The starting design is a helical minibinder of 81 residues that sits against a largely helical surface of its target, large ribosomal subunit protein uL10.

Target sequence: MNRKQKEELVDTLHKYFVDSSSIIVTHINGLTVSQSTELRTIMRNSNCKFKVTKNRIAKLALKKTKYEYLENLFNGPTAIGLSEDTILPAKLLVKFAKESEKITIIGGGLPSKSLSVDEINNLANLPSLDEVRSKLIGLVNGSAEKLLRTVVEPSTGLTRILNMKKS

Starting binder sequence: SSRAVIASERRQLLEALRDDPNPRISDMARFVLERSDQLGHGDDPDGQLRRYLAALDEYGAAHPRMRPAADALRQILRLGQ

A model of the two together, with the target as the first chain:
């Protein structure tokens, strides 16, 4: 990698740090091609980025960002998850780390706010906005659907005809 | 520290739901934010949570068709305690 390529990589990673609302730093040890592909697909489907990082490049890219405090985490075989969503990187990476001993959560943060491993685990317990919206929409629609079913009082069959009453 | 982060996340979640295109969801979230401000102020994460839960109980009582969603949101907001 020549000097121009290193500078472009630093600039690209710097932009990712500036644009992100959360960053999770991990160590990767022996992740298979299949596991790596699965993780990247899961992250991409949730509009997150997962990047294996060179420590020197990451430390340069952190300068003049609200994540500069993460510099001390970039030792060993590092990779990062990052997103504009506050909880998704923590949620996805904690879940994957529980399923595979080849990924270890080292730390992370929000803009200007360091997160310990314990704090990252607690953050991962929160559902994402999409999960919350999906659950609430289903309950709103399910309540209307239950009301319609109750008017007819279906027995055990799925073929009862509903006699609708508007309220 | 994590309690403060979770409290900030709860508020951001409610603000995002307030902007939801589904008016049944956005009306509920707006009520919770506005009613919580009427019930009190402060940075105390436990107080904030109590005010949100009280507002959701009030909303569910006033809007029976929304009670399941209000109850689900109450459970979601309690996560991370």
């Amino acid at each position: 990698m020549n000097r121009k390529q290193k500078e472009e990589l630093v600039d690209t990673l710097h932009k990712y740090f500036v644009d992100s609302s959360s960053i999770i730093v991990t160590h990767i040890n022996g992740l298979t091609v299949s596991q790596s592909t699965e993780l990247r697909t899961i992250m991409r489907n949730s509009n997150c980025k997962f990047k294996v990082t060179k420590n020197r490049i990451a430390k340069l890219a952190l300068k003049k960002t609200k994540y500069e405090y993460l510099e001390n985490l970039f030792n060993g075989p590092t990779a990062i998850g990052l997103s504009e969503d506050t909880i998704l990187p923590a949620k996805l990476l904690v879940k994957f780390a529980k399923e595979s001993e080849k990924i270890t959560i080292i730390g992370g943060g929000l803009p200007s706010k360091s997160l310990s491993v314990d704090e990252i685990n607690n953050l991962a317990n929160l559902p994402s906005l999409d999960e919350v919206r999906s659950k609430l929409i289903g309950l709103v629609n399910g309540s209307a659907e239950k009301l319609l079913r109750t008017v007819v009082e279906p027995s055990t069959g799925l073929t009862r005809i509903l006699n609708m009453k508007k309220s | 520290s994590s309690r403060a982060v979770i409290a900030s996340e709860r508020r951001q979640l409610l603000e995002a739901l307030r902007d939801d295109p589904n008016p049944r969801i956005s009306d509920m979230a707006r009520f919770v934010l506005e009613r919580s401000d009427q019930l009190g102020h402060g940075d105390d994460p436990d107080g904030q949570l109590r005010r949100y839960l009280a507002a959701l109980d009030e909303y569910g009582a006033a809007h029976p068709r929304m009670r399941p969603a209000a109850d689900a949101l109450r459970q979601i907001l309690r996560l991370g305690q």

The binder's first helix runs from target Glu119 and Leu110, past the loops bearing Thr86, Ile87 and Leu126, to the target helix carrying Leu129, Val132 and Leu136. Its second and fourth helices also meet this helical stretch, reaching target Val140, and binder Asp20 forms a salt bridge with target Arg133. All structures here, and the effect of each substitution on binding, are computed rather than measured. Each mutant alters the binder and is compared with the current lead, initially the starting design.

## Mutant 1: Leu13Glu

Leu13Glu registers a large drop in predicted affinity. In the first helix, the binder's leucine rests against target Leu129 and Val132, but with glutamate no reliable bound arrangement emerges. The likely cause is the cost of removing a carboxylate from water and placing it among hydrocarbon side chains.

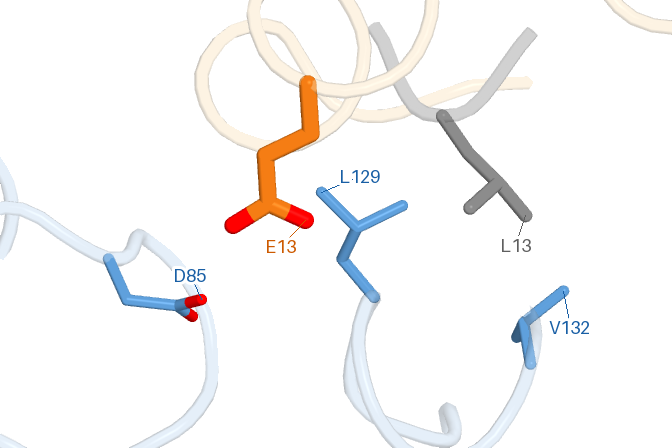
Leu13Glu laid onto the earlier pose, with the old side chain in gray, the new in orange, and target Asp85, Leu129 and Val132 in blue. These views use one predicted model apiece and draw its polar contacts as dashes; some don't hold up in repeat predictions, and the text doesn't count them.

## Mutant 2: Ser8Val

With Ser8Val, affinity for the target is expected to stay put. Neither serine nor valine makes a lasting contact from this first-helix position, so the added hydrophobic surface appears to go unused. The current lead keeps its serine.

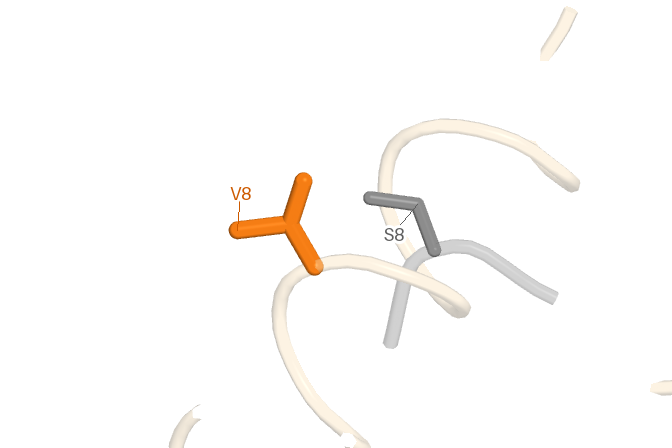
Ser8Val, with no target residue near enough to be drawn.

## Mutant 3: Pro21Glu

Per the model, Pro21Glu probably leaves recognition of the target intact. This binder loop residue only grazes target Arg133, whether it is proline or glutamate, and the new charge forms no salt bridge. Elsewhere, the backbone hydrogen bond from binder Ser2 to target Glu119 disappears at no evident cost. The substitution is not kept.

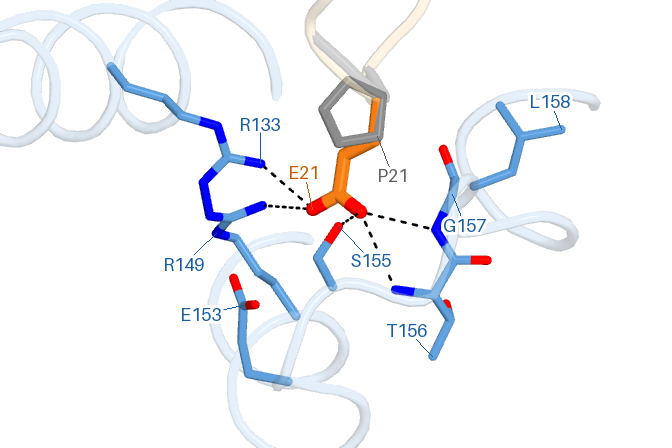
Pro21Glu, with the old binder laid onto the new pose and target residues including Arg133, Arg149 and Glu153.

## Mutant 4: Arg65Glu

Arg65Glu comes out level in predicted affinity. The arginine, in the binder's fourth helix, brushes target Ser143, while the glutamate makes a backbone hydrogen bond to it. Since reversing the charge matters so little, the position seems peripheral, and arginine stays.

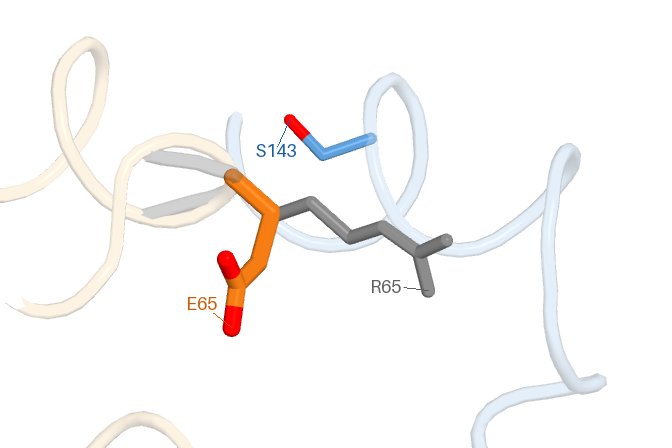
Arg65Glu near target Ser143, with the old binder laid onto the new pose.

## Mutant 5: Ala69Val

If Ala69Val is introduced, affinity is predicted to hold steady. The fourth-helix alanine scarcely reaches target Leu136, Leu139 and Val140. Valine settles against them, and binder Leu73 also comes to rest on target Leu136. The contacts do not explain why this closer fit brings no gain, and the current lead stands.

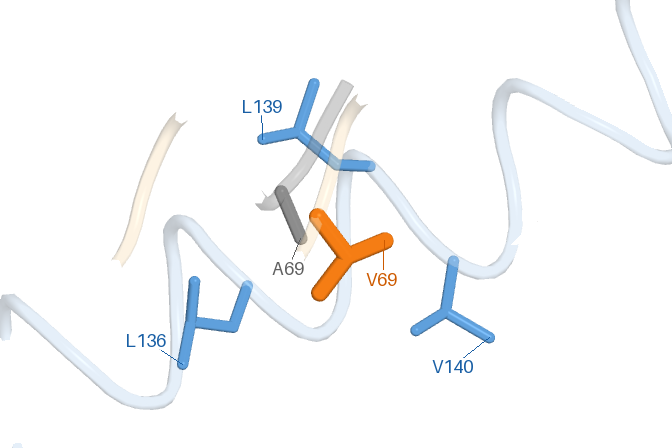
Ala69Val beside target Leu136, Leu139 and Val140.

## Mutant 6: Ile6Asp

According to the model, Ile6Asp probably impairs recognition of the target. The first-helix isoleucine lightly touches target Asn122 and Leu126. Aspartate retains only the touch on Asn122, and binder Leu13 loses its packing against target Leu129. A short, charged side chain that is poor at forming helices may unsettle the way this helix lies, so the substitution is set aside.

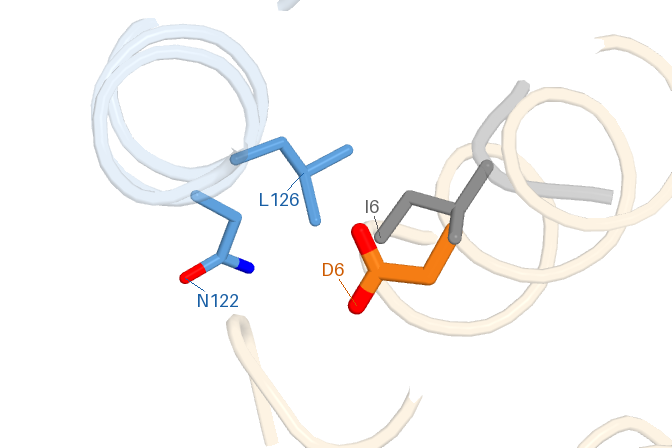
Ile6Asp with target Asn122 and Leu126.

## Mutant 7: Arg24Lys

Arg24Lys reads as flat in computed affinity. Both side chains lie against target Val140 from the binder's second helix. Each has a long hydrocarbon stem beneath its charged tip, which is presumably what suits the valine. Arginine is retained.

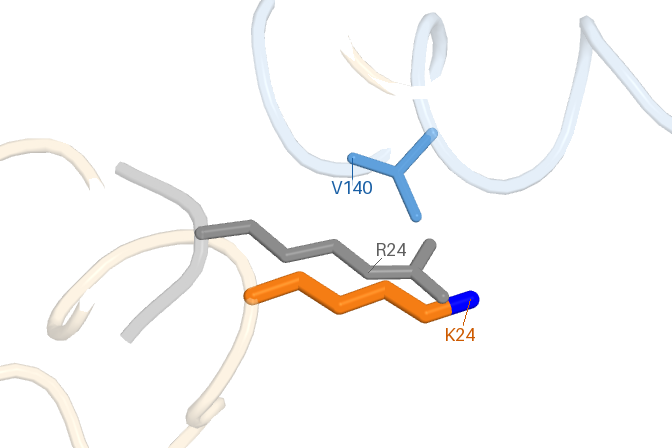
Arg24Lys next to target Val140.

## Mutant 8: Ser2Pro

In the case of Ser2Pro, affinity is expected to remain about the same. At the start of the first helix, serine both contacts target Glu119 and makes a backbone hydrogen bond to it. Proline, which has no backbone amide hydrogen, keeps the contact but loses the bond. That bond again looks dispensable, and the current lead is unchanged.

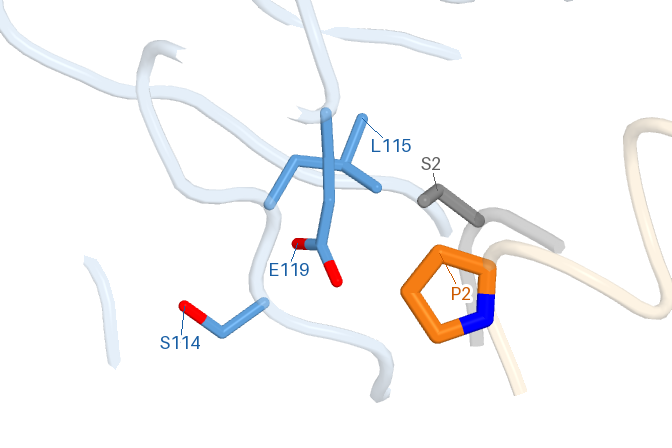
Ser2Pro near target Ser114, Leu115 and Glu119, with the old binder laid onto the new pose.

## Mutant 9: Ile25Glu

The model indicates that Ile25Glu severely impairs recognition of the target. The second-helix isoleucine nestles against target Leu136 and Ile137, whereas the glutamate mutant cannot be placed with confidence. As at binder position 13, a nonpolar patch probably offers nothing to compensate a buried charge. Isoleucine stays.

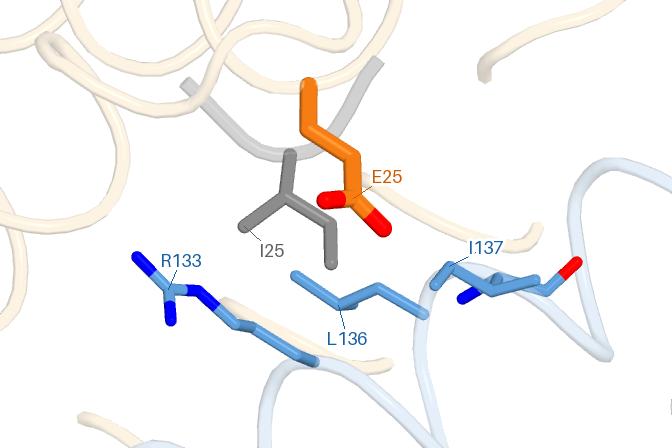
Ile25Glu with target Arg133, Leu136 and Ile137.

## Mutant 10: Leu13Asp

Leu13Asp is flagged for a steep fall in predicted affinity. The leucine's fit against target Leu129 and Val132 gives way to an uncertain complex, and the mutant is dropped. Both acidic replacements fare badly despite their different lengths, which suggests that the trouble lies in exchanging hydrophobic surface for charge.

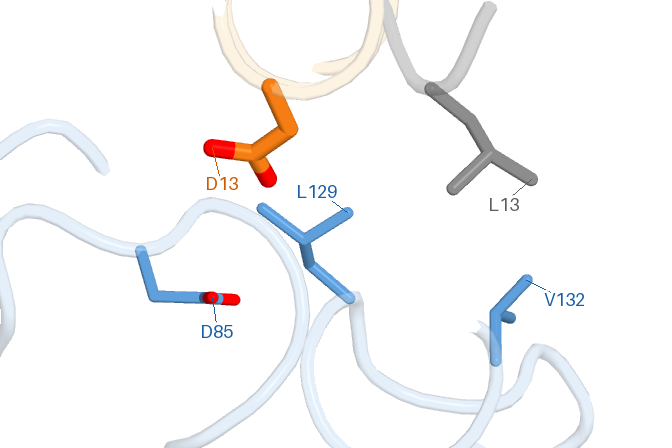
Leu13Asp laid onto the earlier pose, with target Asp85, Leu129 and Val132.

## Mutant 11: Leu17Arg

With Leu17Arg, affinity is predicted to decrease sharply. One helical turn beyond binder Leu13, this leucine lies against target Leu129, Val132 and Leu136. Arginine yields no convincing binding mode and is rejected. Its bulk and charge probably suit this nonpolar surface poorly, and nearby target Arg133 may add repulsion.

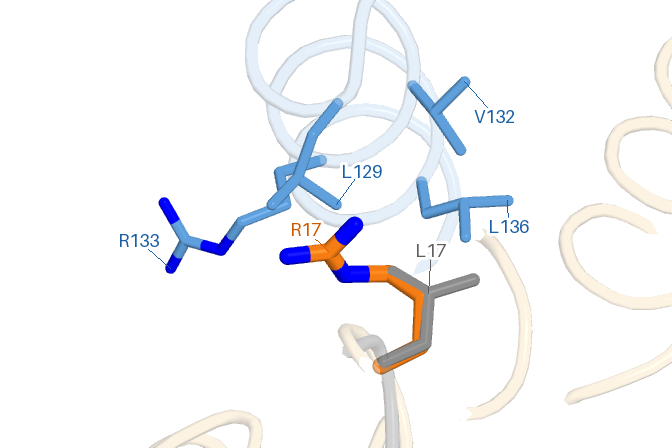
Leu17Arg laid onto the earlier pose, with target Leu129, Val132, Arg133 and Leu136.

## Mutant 12: Ser2Met

Per the model, Ser2Met probably enhances recognition of the target. Methionine gives up serine's backbone hydrogen bond to target Glu119, but still leans on that residue and now reaches target Leu123. The new hydrophobic contact, which proline did not make, plausibly outweighs the loss of packing between binder Ile76 and target Pro127. This mutant becomes the current lead.

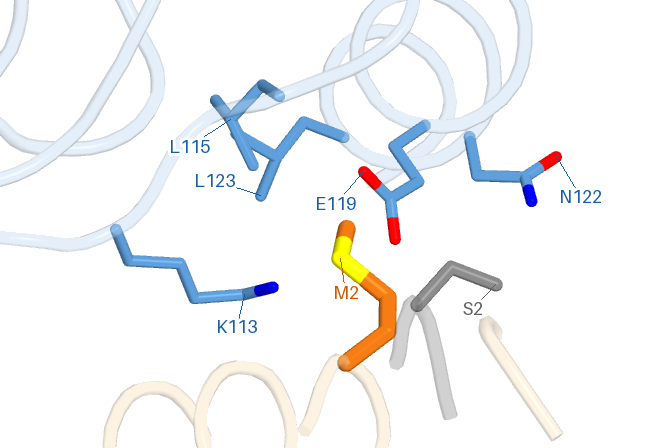
Ser2Met among target Lys113, Leu115, Glu119, Asn122 and Leu123.

## Mutant 13: Pro68Leu

Pro68Leu registers no clear change in predicted affinity. In the current lead, this fourth-helix proline only skims target Leu139 and Ser143, and leucine does the same. The larger side chain apparently finds nothing more to cover, and it is not adopted.

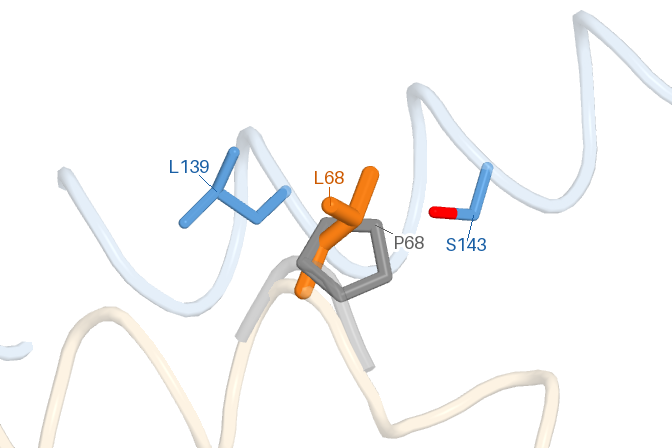
Pro68Leu near target Leu139 and Ser143.

## Mutant 14: Met66Val

If Met66Val is made, affinity is expected to fall a long way. The fourth-helix methionine rests on target Val140, but with valine the binder shifts, and this position meets target Ala144, Leu147 and Leu148 instead. Binder Leu17 gains contact with target Arg133, while binder Arg24 forms a hydrogen bond to the backbone of target Val140 and a salt bridge with target Glu145.

In exchange, binder Ala16, Ile25 and Ile76 lose their packing against target Leu129, Leu136 and Val132, respectively. The new interactions seem a poor substitute for the original hydrophobic fit, and methionine is retained.

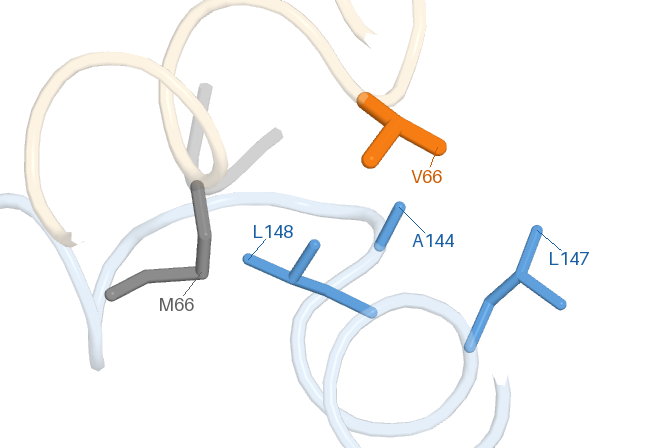
Met66Val near target Ala144, Leu147 and Leu148, with the old binder laid onto the new pose.

## Mutant 15: Glu9Tyr

The model suggests that Glu9Tyr improves recognition of the target. In the current lead, the first-helix glutamate hydrogen-bonds to target Thr86 and lies against Thr86, Ile87 and Leu126. Tyrosine keeps the contacts with target Ile87 and Leu126 and hydrogen-bonds to the backbone of target Pro127. Meanwhile, binder Gln12 gains hydrogen bonds to the backbone of target Glu84 and to both the backbone and side chain of target Thr86.

An aromatic ring probably suits the nonpolar neighbors better than a carboxylate does, while the glutamine satisfies the polar loop. The mutant, carrying Met2 and Tyr9, becomes the current lead.

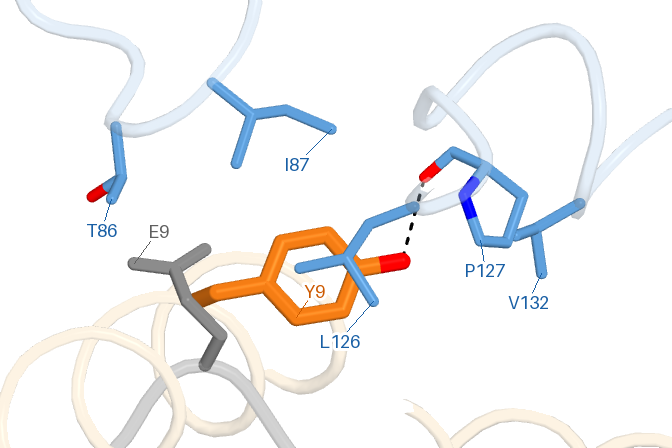
Glu9Tyr among target Thr86, Ile87, Leu126, Pro127 and Val132.

## Mutant 16: Ala69Ile

Ala69Ile comes out about even in computed affinity. Like valine before it, isoleucine turns alanine's glancing approach to target Leu136, Leu139 and Val140 into packing, and binder Leu73 again meets target Leu136. Binder Pro68, however, eases away from target Leu139. Extra bulk here seems tolerated but unrewarded, so alanine stays.

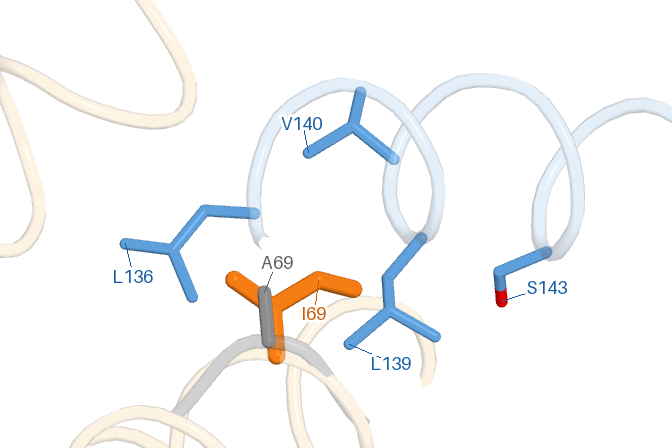
Ala69Ile beside target Leu136, Leu139, Val140 and Ser143.

## Mutant 17: Ser8Val

With Ser8Val made in the current lead, affinity is predicted to increase greatly. The serine has only a faint contact with target Thr86, whereas valine sits against Leu110 on a target strand, a natural hydrophobic pairing. The same substitution was neutral in the starting design. Binder Met2, Tyr9 or both may now seat the first helix so that valine can reach, although no mutant separates their roles. The substitution is kept.

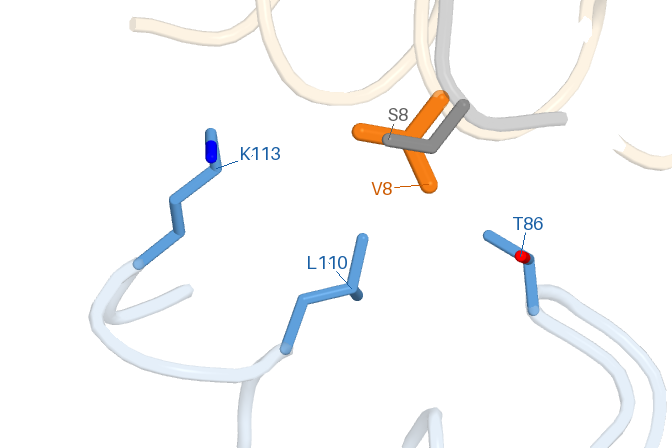
Ser8Val with target Thr86, Leu110 and Lys113.

## What the target asks of a binder

The best design in the series combines Ser2Met, Ser8Val and Glu9Tyr. It is predicted to bind far better than the starting design, and its interface is modelled with confidence.

Final binder sequence: SMRAVIAVYRRQLLEALRDDPNPRISDMARFVLERSDQLGHGDDPDGQLRRYLAALDEYGAAHPRMRPAADALRQILRLGQ

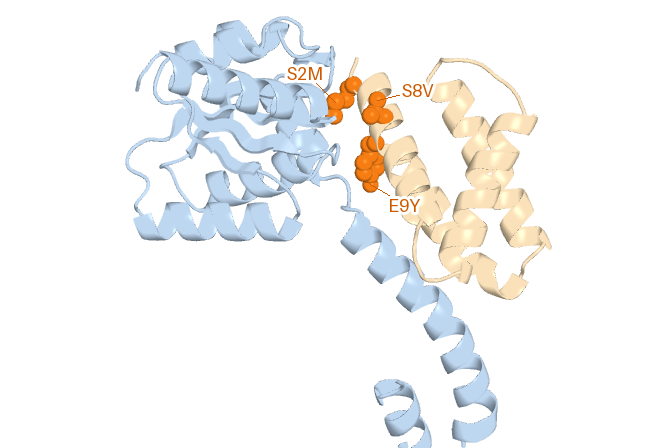
The whole final complex, with the target in pale blue, the binder in pale orange, and the side chains from Ser2Met, Ser8Val and Glu9Tyr as orange spheres.

The predictions favor a hydrophobic center, with binder Leu13, Leu17 and Ile25 covering target Leu129, Val132, Leu136 and Ile137. Beside it, they prefer a long, flexible methionine to a short, branched valine at binder position 66, against target Val140. Along the first helix they favor a nonpolar side chain at position 2 long enough to reach target Leu123, and a tyrosine at position 9 that contacts target Ile87 and Leu126 while bonding to the target backbone. With those in place, binder Gln12 bonds to the loop around target Thr86, and valine is favored at binder position 8, against target Leu110.

The changes to avoid, by these predictions, are acidic residues at binder positions 13 and 25, aspartate at 6, arginine at 17 and valine at 66. The substitutions tried at binder positions 21, 24, 65, 68 and 69 make little difference. The favored binder keeps its central patch free of charge and extends its nonpolar contact along the first helix.